Target, pumpkin fruit chymotrypsin inhibitor: MAEKSSWPELVGEDGEEAVKIIQQENPSLDVILMPRGQNWATLDCRPNRVRVFNDESGKVNSIPRIG

Starting antibody Fv: VH: EVQLVESGGGLVQPGGSLRLSCAASGFTFSRYLMNWVRQAPGKGLEWVGEIESKSEGGTTHYAESVKGRFTISRDDSKNSLYLQMNSLKTEDTAVYYCARLGLLIDTITGEPNYESPWGQGTTVTVSS VL: DIVMTQTPLSLSVTPGQPASISCKSSQSLVFLDFPTMLNWVLQKPGQSPQRLIYEASNRDSGVPDRFSGSGSGTDFTLKISRVEAEDVGVYYCMQTFLPITFGQGTKLEIK

A model of the two together, with the target as the first chain:
Amino acid sequence: MAEKSSWPELVGEDGEEAVKIIQQENPSLDVILMPRGQNWATLDCRPNRVRVFNDESGKVNSIPRIG
Amino acid sequence: EVQLVESGGGLVQPGGSLRLSCAASGFTFSRYLMNWVRQAPGKGLEWVGEIESKSEGGTTHYAESVKGRFTISRDDSKNSLYLQMNSLKTEDTAVYYCARLGLLIDTITGEPNYESPWGQGTTVTVSS
Amino acid sequence: DIVMTQTPLSLSVTPGQPASISCKSSQSLVFLDFPTMLNWVLQKPGQSPQRLIYEASNRDSGVPDRFSGSGSGTDFTLKISRVEAEDVGVYYCMQTFLPITFGQGTKLEIK
């Protein structure tokens, strides 16, 4: 059984609140709230990182996931 | 055209220090994770370290062989990457390349921006 | 650290003949649904390295279709269907999990 690795249910939620939820669910993760409106990221892979992207209003605009 | 140009190499004694620079042009430097890679004379490629974009945390990571002696930094306003080398050893003798090894991905479309430039290299010689 | 092991370390090929280079990683490069973080890099004599293949099998722009990458998990292969004189140099596989590591290199020569 694989551990939870993505949070599709958080799309559309407040980005700061999404970070808290992910962190509460798994305290060992490095959860990073990206700058609002940033639609680009490095294509690298970190097994303990979750990057949370959000739009200009601070709403999560892509599925947060480990990597 | 995308370019990376290293400078600052030279001859230095063991225990000495040297600062390398890498000037970037032709792309939005601030968005990219940047790397230093070295190649000792007649040897293969060895990763030295990386620095993340500031928006992703600006975190640095280093190969174990240089950790504690080398420091990577960036100045996005000057499109420049730096490598501060302290406590140099003869085994640090190499050509040092700056490179963009990873891709940048558009998080909405999923399309990569996938140029992977390397500079021409700058030579560091550590010898008594 | 993920150790990348290339074979052979040296290869001498008659022009027009195929060449094959193997790269094995000490750990699987599969992580979730991410693309395989395996690249092939060529350093021609007197030049800086240049990437040929990314994500194990995708050719970079301008790379001839006689180059192909394949493999997954721990076993990867770079093939050149018909070697040309311009293909001489040292070929490295490189994985991009941290710390980034390279294979030892395979020197390709024309005989």

The site centres on target residues Asn39 to Arg46. In CDR-H3, VH Leu103, VH Ile105 and VH Thr107 form backbone hydrogen bonds with Leu43, Ala41 and Asn39, respectively. CDR-H2 glutamates pair with Arg46 and Arg51, while VL covers Cys45 and Arg65 to Gly67.

Binder residues are marked VH or VL, unmarked residues belong to the target, and numbering is sequential along each chain. All structures and binding effects here are computed, not measured in a laboratory. Each candidate is built on and compared with the incumbent, the best design so far.

Candidate 1 changes VH Leu33 to Arg and VH Ser55 to Trp. The leucine grazes Thr42, Asp44 and Arg46; the serine touches Pro35 and hydrogen-bonds to Gln38. With both changes present, the binder's grip is predicted to stay about the same. The arginine pairs with Asp44 but sits near Arg46 and Arg49, and the tryptophan trades the Gln38 bond for Trp40 contact, so gains and losses may cancel.

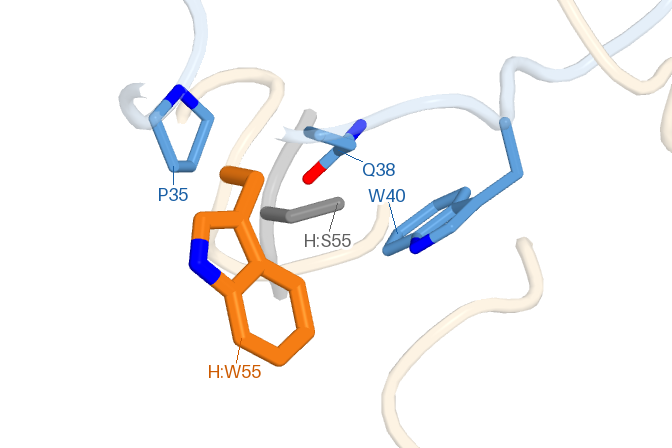
VH Ser55 (gray) to Trp (orange), with target Pro35, Gln38 and Trp40 in blue. Each close-up shows one of several predicted models, with close polar atoms joined by dashes; the description keeps to bonds found in a majority of the models.

Candidate 2 changes VH Arg31, which rests on Trp40, to Tyr, and VH Thr107, which meets Asn39, Trp40 and Phe53, to Leu. This binder is predicted to bind about as strongly as the incumbent. Both residues keep their partners. The threonine's side-chain hydrogen bond to the Asn39 backbone disappears, suggesting that it is dispensable.

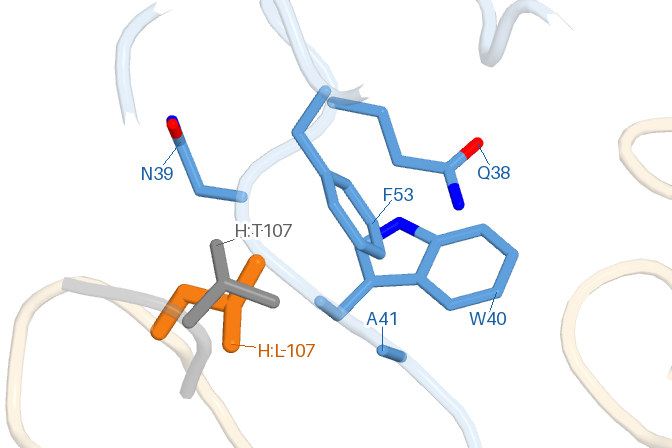
VH Thr107 to Leu, beside target Asn39, Trp40 and Phe53.

Candidate 3 changes VH Ser55, against Pro35 and Gln38, to Val, and VL Phe31, against Cys45, Pro47 and Ile66, to Tyr. The pair seems to leave predicted affinity where it was. The Gln38 bond and Ile66 contact go, and VH Glu56 releases Thr42, but the remaining packing apparently suffices.

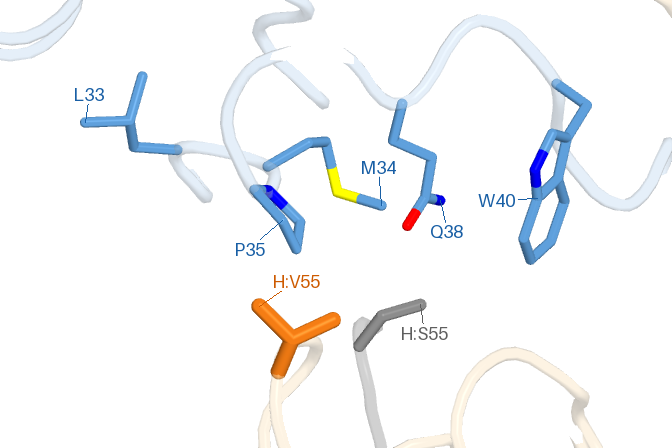
VH Ser55 to Val, near target Pro35 and Gln38.

Candidate 4 changes VH Glu56 to Tyr. The glutamate lies against Met34, hydrogen-bonds to Thr42 and forms a salt bridge with Arg51. With this change, computed binding goes down. The tyrosine cannot be placed reliably, although losing the carboxylate's interactions is a plausible cause.

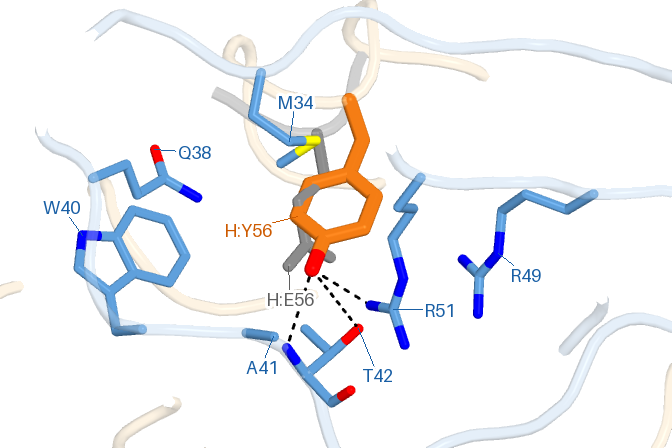
VH Glu56 to Tyr, with target Met34, Thr42 and Arg51.

Candidate 5 changes VH Leu104, lying across Trp40, Ala41 and Thr42, to Glu, and VH Thr107, against Asn39, Trp40 and Phe53, to Val. Predicted binding is up, and both changes enter the incumbent. The glutamate only skims the target, the valine keeps Asn39 and Phe53, and VH Ile108 gains Asn61. A nonpolar group may suit Phe53, or glutamate an exposed position, but neither change is isolated.

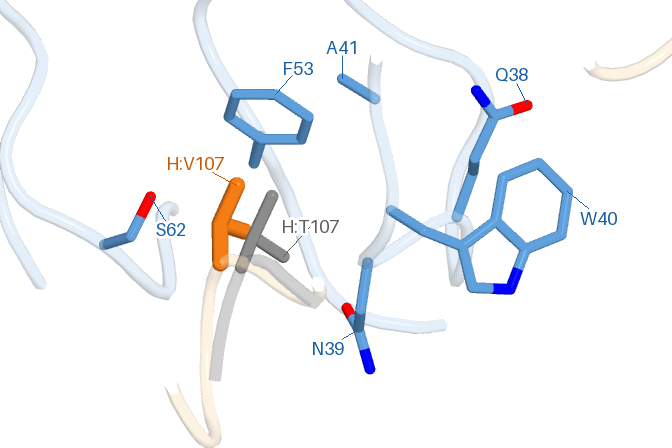
VH Thr107 to Val, among target Asn39, Phe53 and Ser62.

Candidate 6 changes VH Asp106, which touches Asn39, to Tyr. With the tyrosine present, the binder's hold is expected to loosen. The ring lies on Trp40, while VH Ile108 loses Asn61 and VL Met37 loses Asp44. Its bulk may shift the loop.

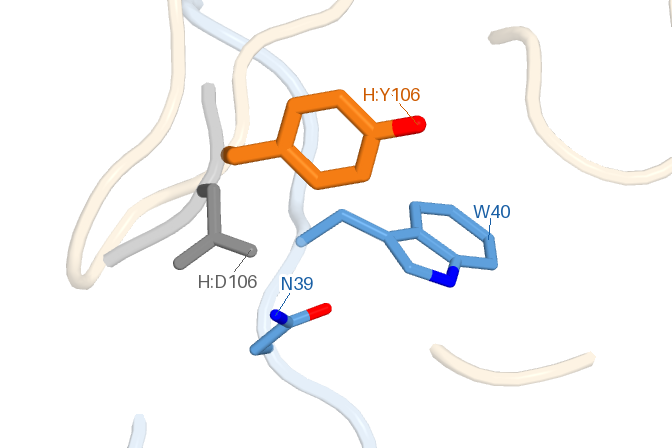
VH Asp106 to Tyr, beside target Asn39 and Trp40.

Candidate 7 changes VH Leu33, now on Thr42, to Ser, and VH Leu103, on Leu43, to Asn. This binder is modelled as roughly matching the incumbent. The serine scarcely reaches Thr42, but the asparagine preserves the packing and backbone bond with Leu43, which probably matter more than side-chain identity.

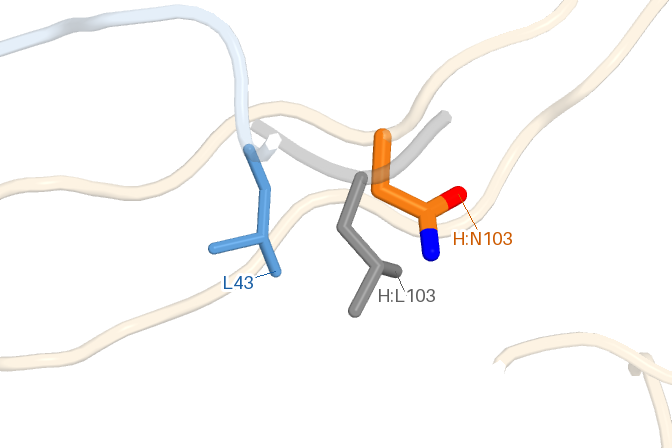
VH Leu103 to Asn, next to target Leu43.

Candidate 8 changes VH Glu56 and VH Glu104 both to Met. The former engages Met34, Thr42 and Arg51; the latter brushes Ala41 to Leu43. The pair appears to leave computed affinity lower. VH Met56 contacts Met34, Arg49 and Arg51 without a salt bridge or hydrogen bond, and VH Met104 covers Trp40 to Thr42. Added packing probably cannot replace the polar interactions.

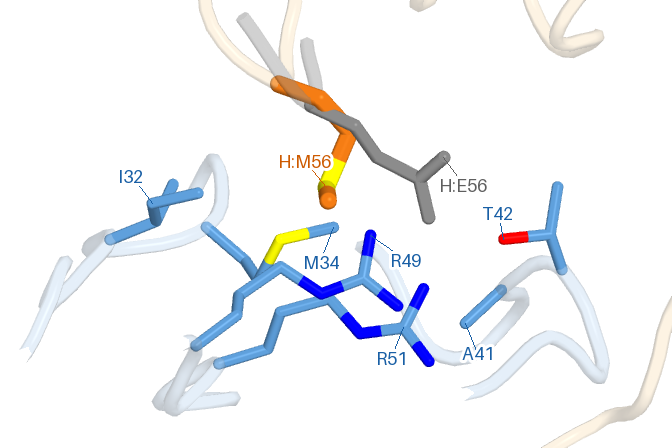
VH Glu56 to Met, with target Met34, Arg49 and Arg51.

Candidate 9 changes VH Asp106, against Asn39, to Asn. Here predicted binding stays put. Like tyrosine, asparagine moves onto Trp40 and removes the charge, so size is the likelier reason for the tyrosine penalty.

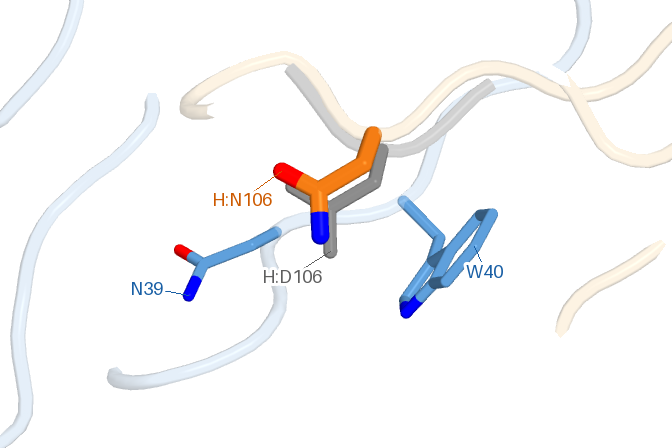
VH Asp106 to Asn, beside target Asn39 and Trp40.

Candidate 10 changes VH Ile108, touching Asn39 and Asn61, to Asn, and VH Pro112, which has no stable target contact, to Ile. Modelled binding is flat against the incumbent. A new hydrogen bond to Asn39 may offset the lost Asn61 contact, while VH Ile112 only grazes Leu43.

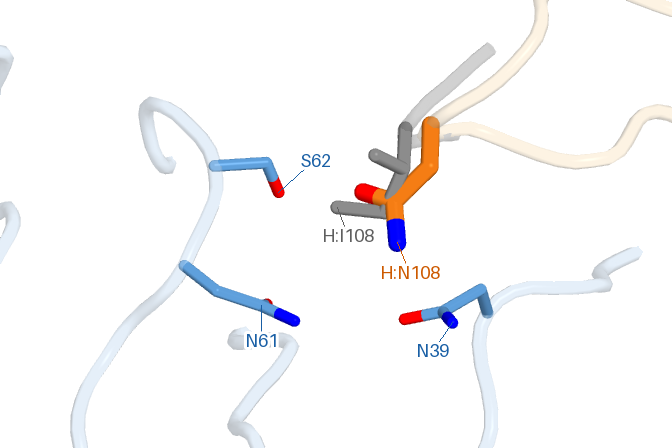
VH Ile108 to Asn, near target Asn39 and Asn61.

Candidate 11 changes VH Ile108, on Asn39 and Asn61, to Arg, and VL Leu98, on Arg46, to Ile. With both in place, the hold is predicted to weaken. The arginine keeps only Asn39, and the isoleucine falls away from Arg46. Either loss could be responsible.

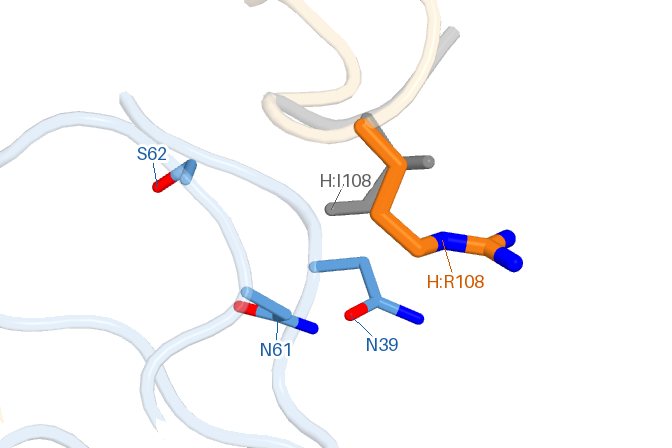
VH Ile108 to Arg, near target Asn39 and Asn61.

Candidate 12 changes VH Glu56, the partner of Met34, Thr42 and Arg51, to Leu, and VL Phe31, covering Cys45, Pro47 and Ile66, to Thr. This binder is expected to bind more weakly than the incumbent. The leucine touches Ile32 and Met34 but makes no polar bonds, and the threonine loses the ring's contacts. Both changes plausibly contribute.

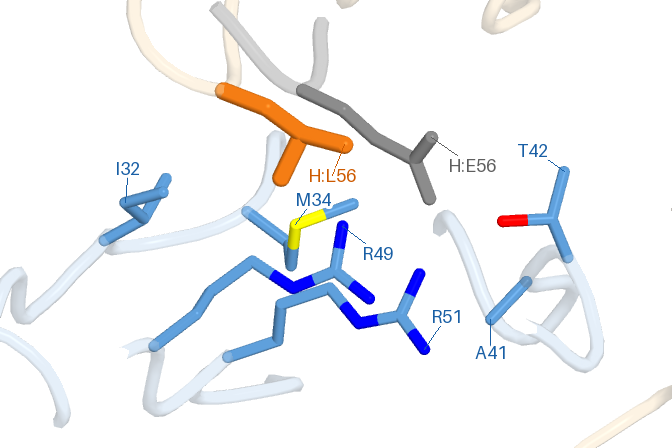
VH Glu56 to Leu, with target Ile32, Met34 and Arg51.

Candidate 13 changes VH Leu33, against Thr42, to Asn, and VH Glu104, skimming Ala41 to Leu43, to Ile. Together they seem to leave predicted affinity lower. The asparagine adds a hydrogen bond to Asp44 and the isoleucine settles on Ala41 and Thr42, so the contacts do not explain the decline.

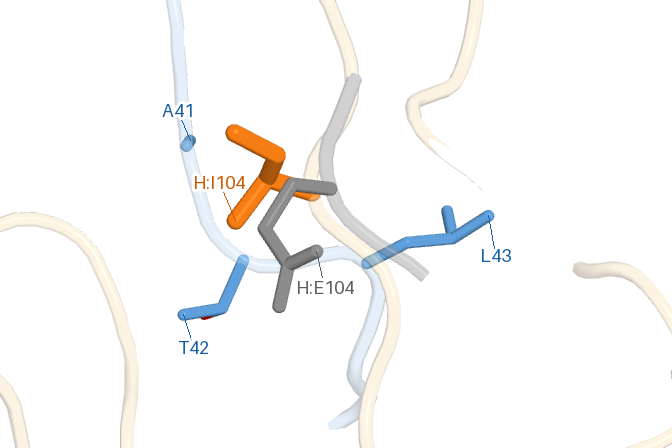
VH Glu104 to Ile, along target Ala41, Thr42 and Leu43.

Candidate 14 changes VH Gly102, which makes no consistent target contact, to His. With this single change, computed binding goes up sharply, and the candidate becomes the incumbent. The histidine lies against Thr42 and Asp44, probably filling space that glycine leaves empty with a ring suited to polar neighbours.

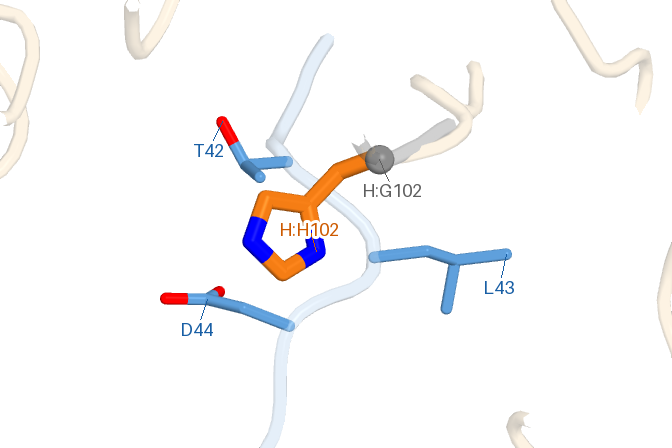
VH Gly102 to His, beside target Thr42, Leu43 and Asp44.

Candidate 15 changes VH Arg31, on Trp40, to Phe, and VH Ile108, on Asn39 and Asn61, to Tyr. Predicted binding is down against the incumbent. The phenylalanine hardly reaches Trp40 and the tyrosine loses Asn61, suggesting that one or both rings fit poorly.

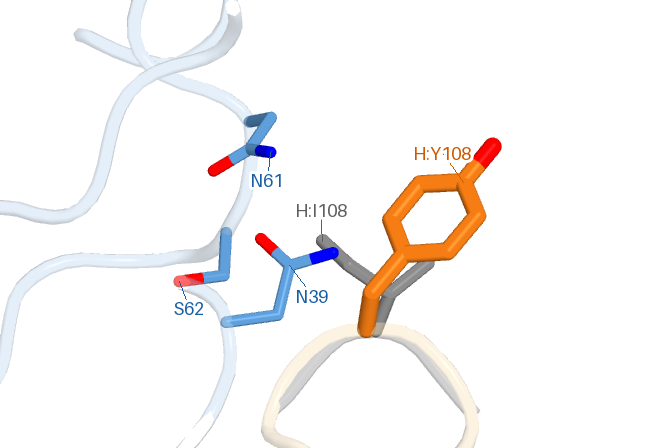
VH Ile108 to Tyr, near target Asn39 and Asn61.

Candidate 16 changes VL Leu32, against Ser5 and Ile66, to Asp, and VL Leu98, against Arg46, to Tyr. With both present, the grip is expected to hold steady. The aspartate forms a salt bridge with Arg65, perhaps compensating for lost packing, and the tyrosine keeps Arg46.

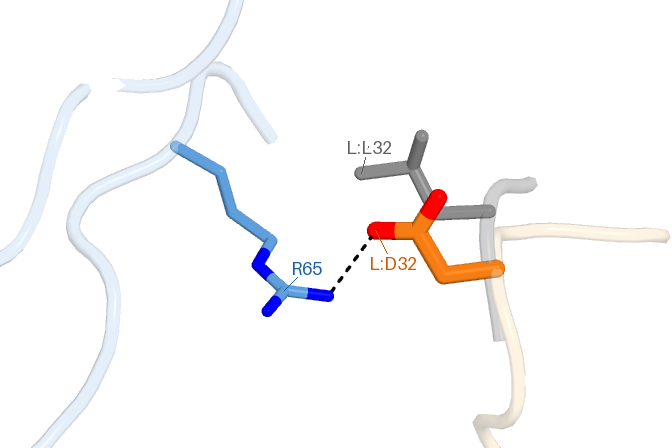
VL Leu32 to Asp near target Arg65, with the old binder laid onto the new pose.

Candidate 17 changes VH Val107, now touching Asn39, Phe53 and Ser62, to Leu. This binder is predicted to bind about as well as the incumbent. The leucine swaps Ser62 for Trp40 and retains the Asn39 backbone bond and Phe53 contact, so either aliphatic side chain appears to fit.

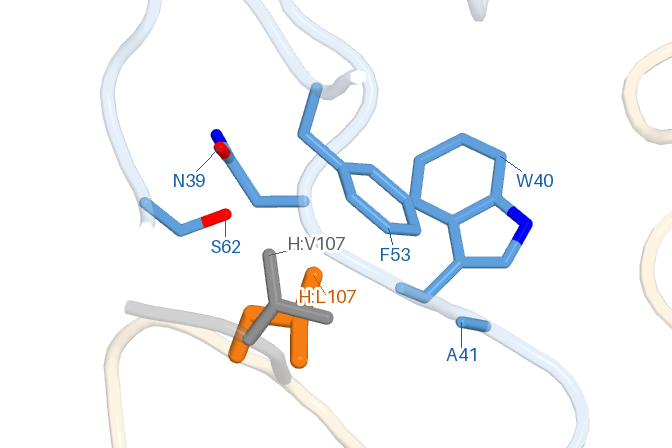
VH Val107 to Leu, among target Asn39, Trp40, Phe53 and Ser62.

Candidate 18 changes VH Ser55, which touches Pro35 and hydrogen-bonds to Gln38, to Phe, and VH Pro112, still without a stable contact, to Val. The pair appears to leave predicted affinity higher, and both are carried forward. The ring rests on Pro35 and Gln38, while the valine makes no lasting contact. Better packing or altered loop shape could be responsible, but the two are not separated, and earlier pairs involving either position were neutral.

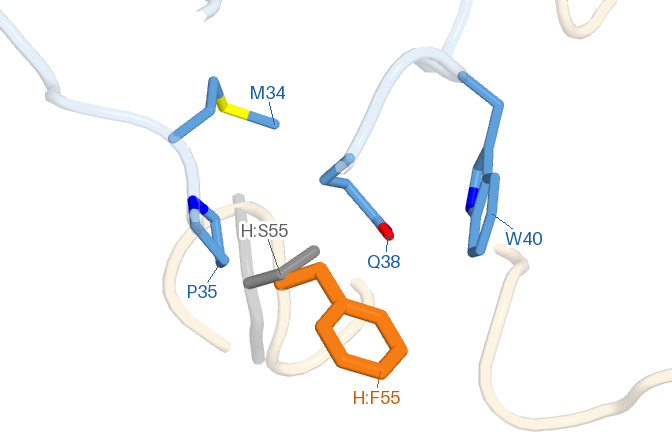
VH Ser55 to Phe, beside target Pro35 and Gln38.

Candidate 18 is the best design overall and is predicted to bind far more strongly than the start. It carries VH Phe55, VH His102, VH Glu104, VH Val107 and VH Val112, with VL unchanged.

Final sequence: VH: EVQLVESGGGLVQPGGSLRLSCAASGFTFSRYLMNWVRQAPGKGLEWVGEIESKFEGGTTHYAESVKGRFTISRDDSKNSLYLQMNSLKTEDTAVYYCARLHLEIDVITGEVNYESPWGQGTTVTVSS VL: DIVMTQTPLSLSVTPGQPASISCKSSQSLVFLDFPTMLNWVLQKPGQSPQRLIYEASNRDSGVPDRFSGSGSGTDFTLKISRVEAEDVGVYYCMQTFLPITFGQGTKLEIK

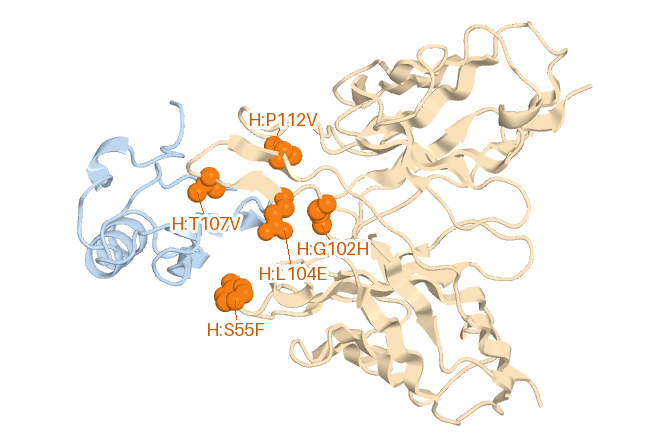
The final complex, with the target pale blue, the binder pale orange and side chains that differ from the start as orange spheres.

The predictions favor a binder that pairs its CDR-H3 backbone with Asn39, Ala41 and Leu43 and places histidine at VH 102 against Thr42 and Asp44, the clearest single gain. They favor glutamate at VH 56, facing Thr42 and Arg51, since every candidate replacing it does worse. The best design also keeps VH Glu50 and VH Glu52 against Arg46, VL Asp33 against Arg65, and aromatic rings at VL 31, 34 and 97 around Cys45, though of these only VL 31 is varied.

VH Glu104 with VH Val107, and VH Phe55 with VH Val112, are favored as pairs. Leucine is tolerated at VH 107 and asparagine at VH 106. The predictions argue against tyrosine at VH 106 and, on the weaker evidence of paired changes, against arginine or tyrosine at VH 108, methionine or isoleucine at VH 104, and a small side chain at VL 31.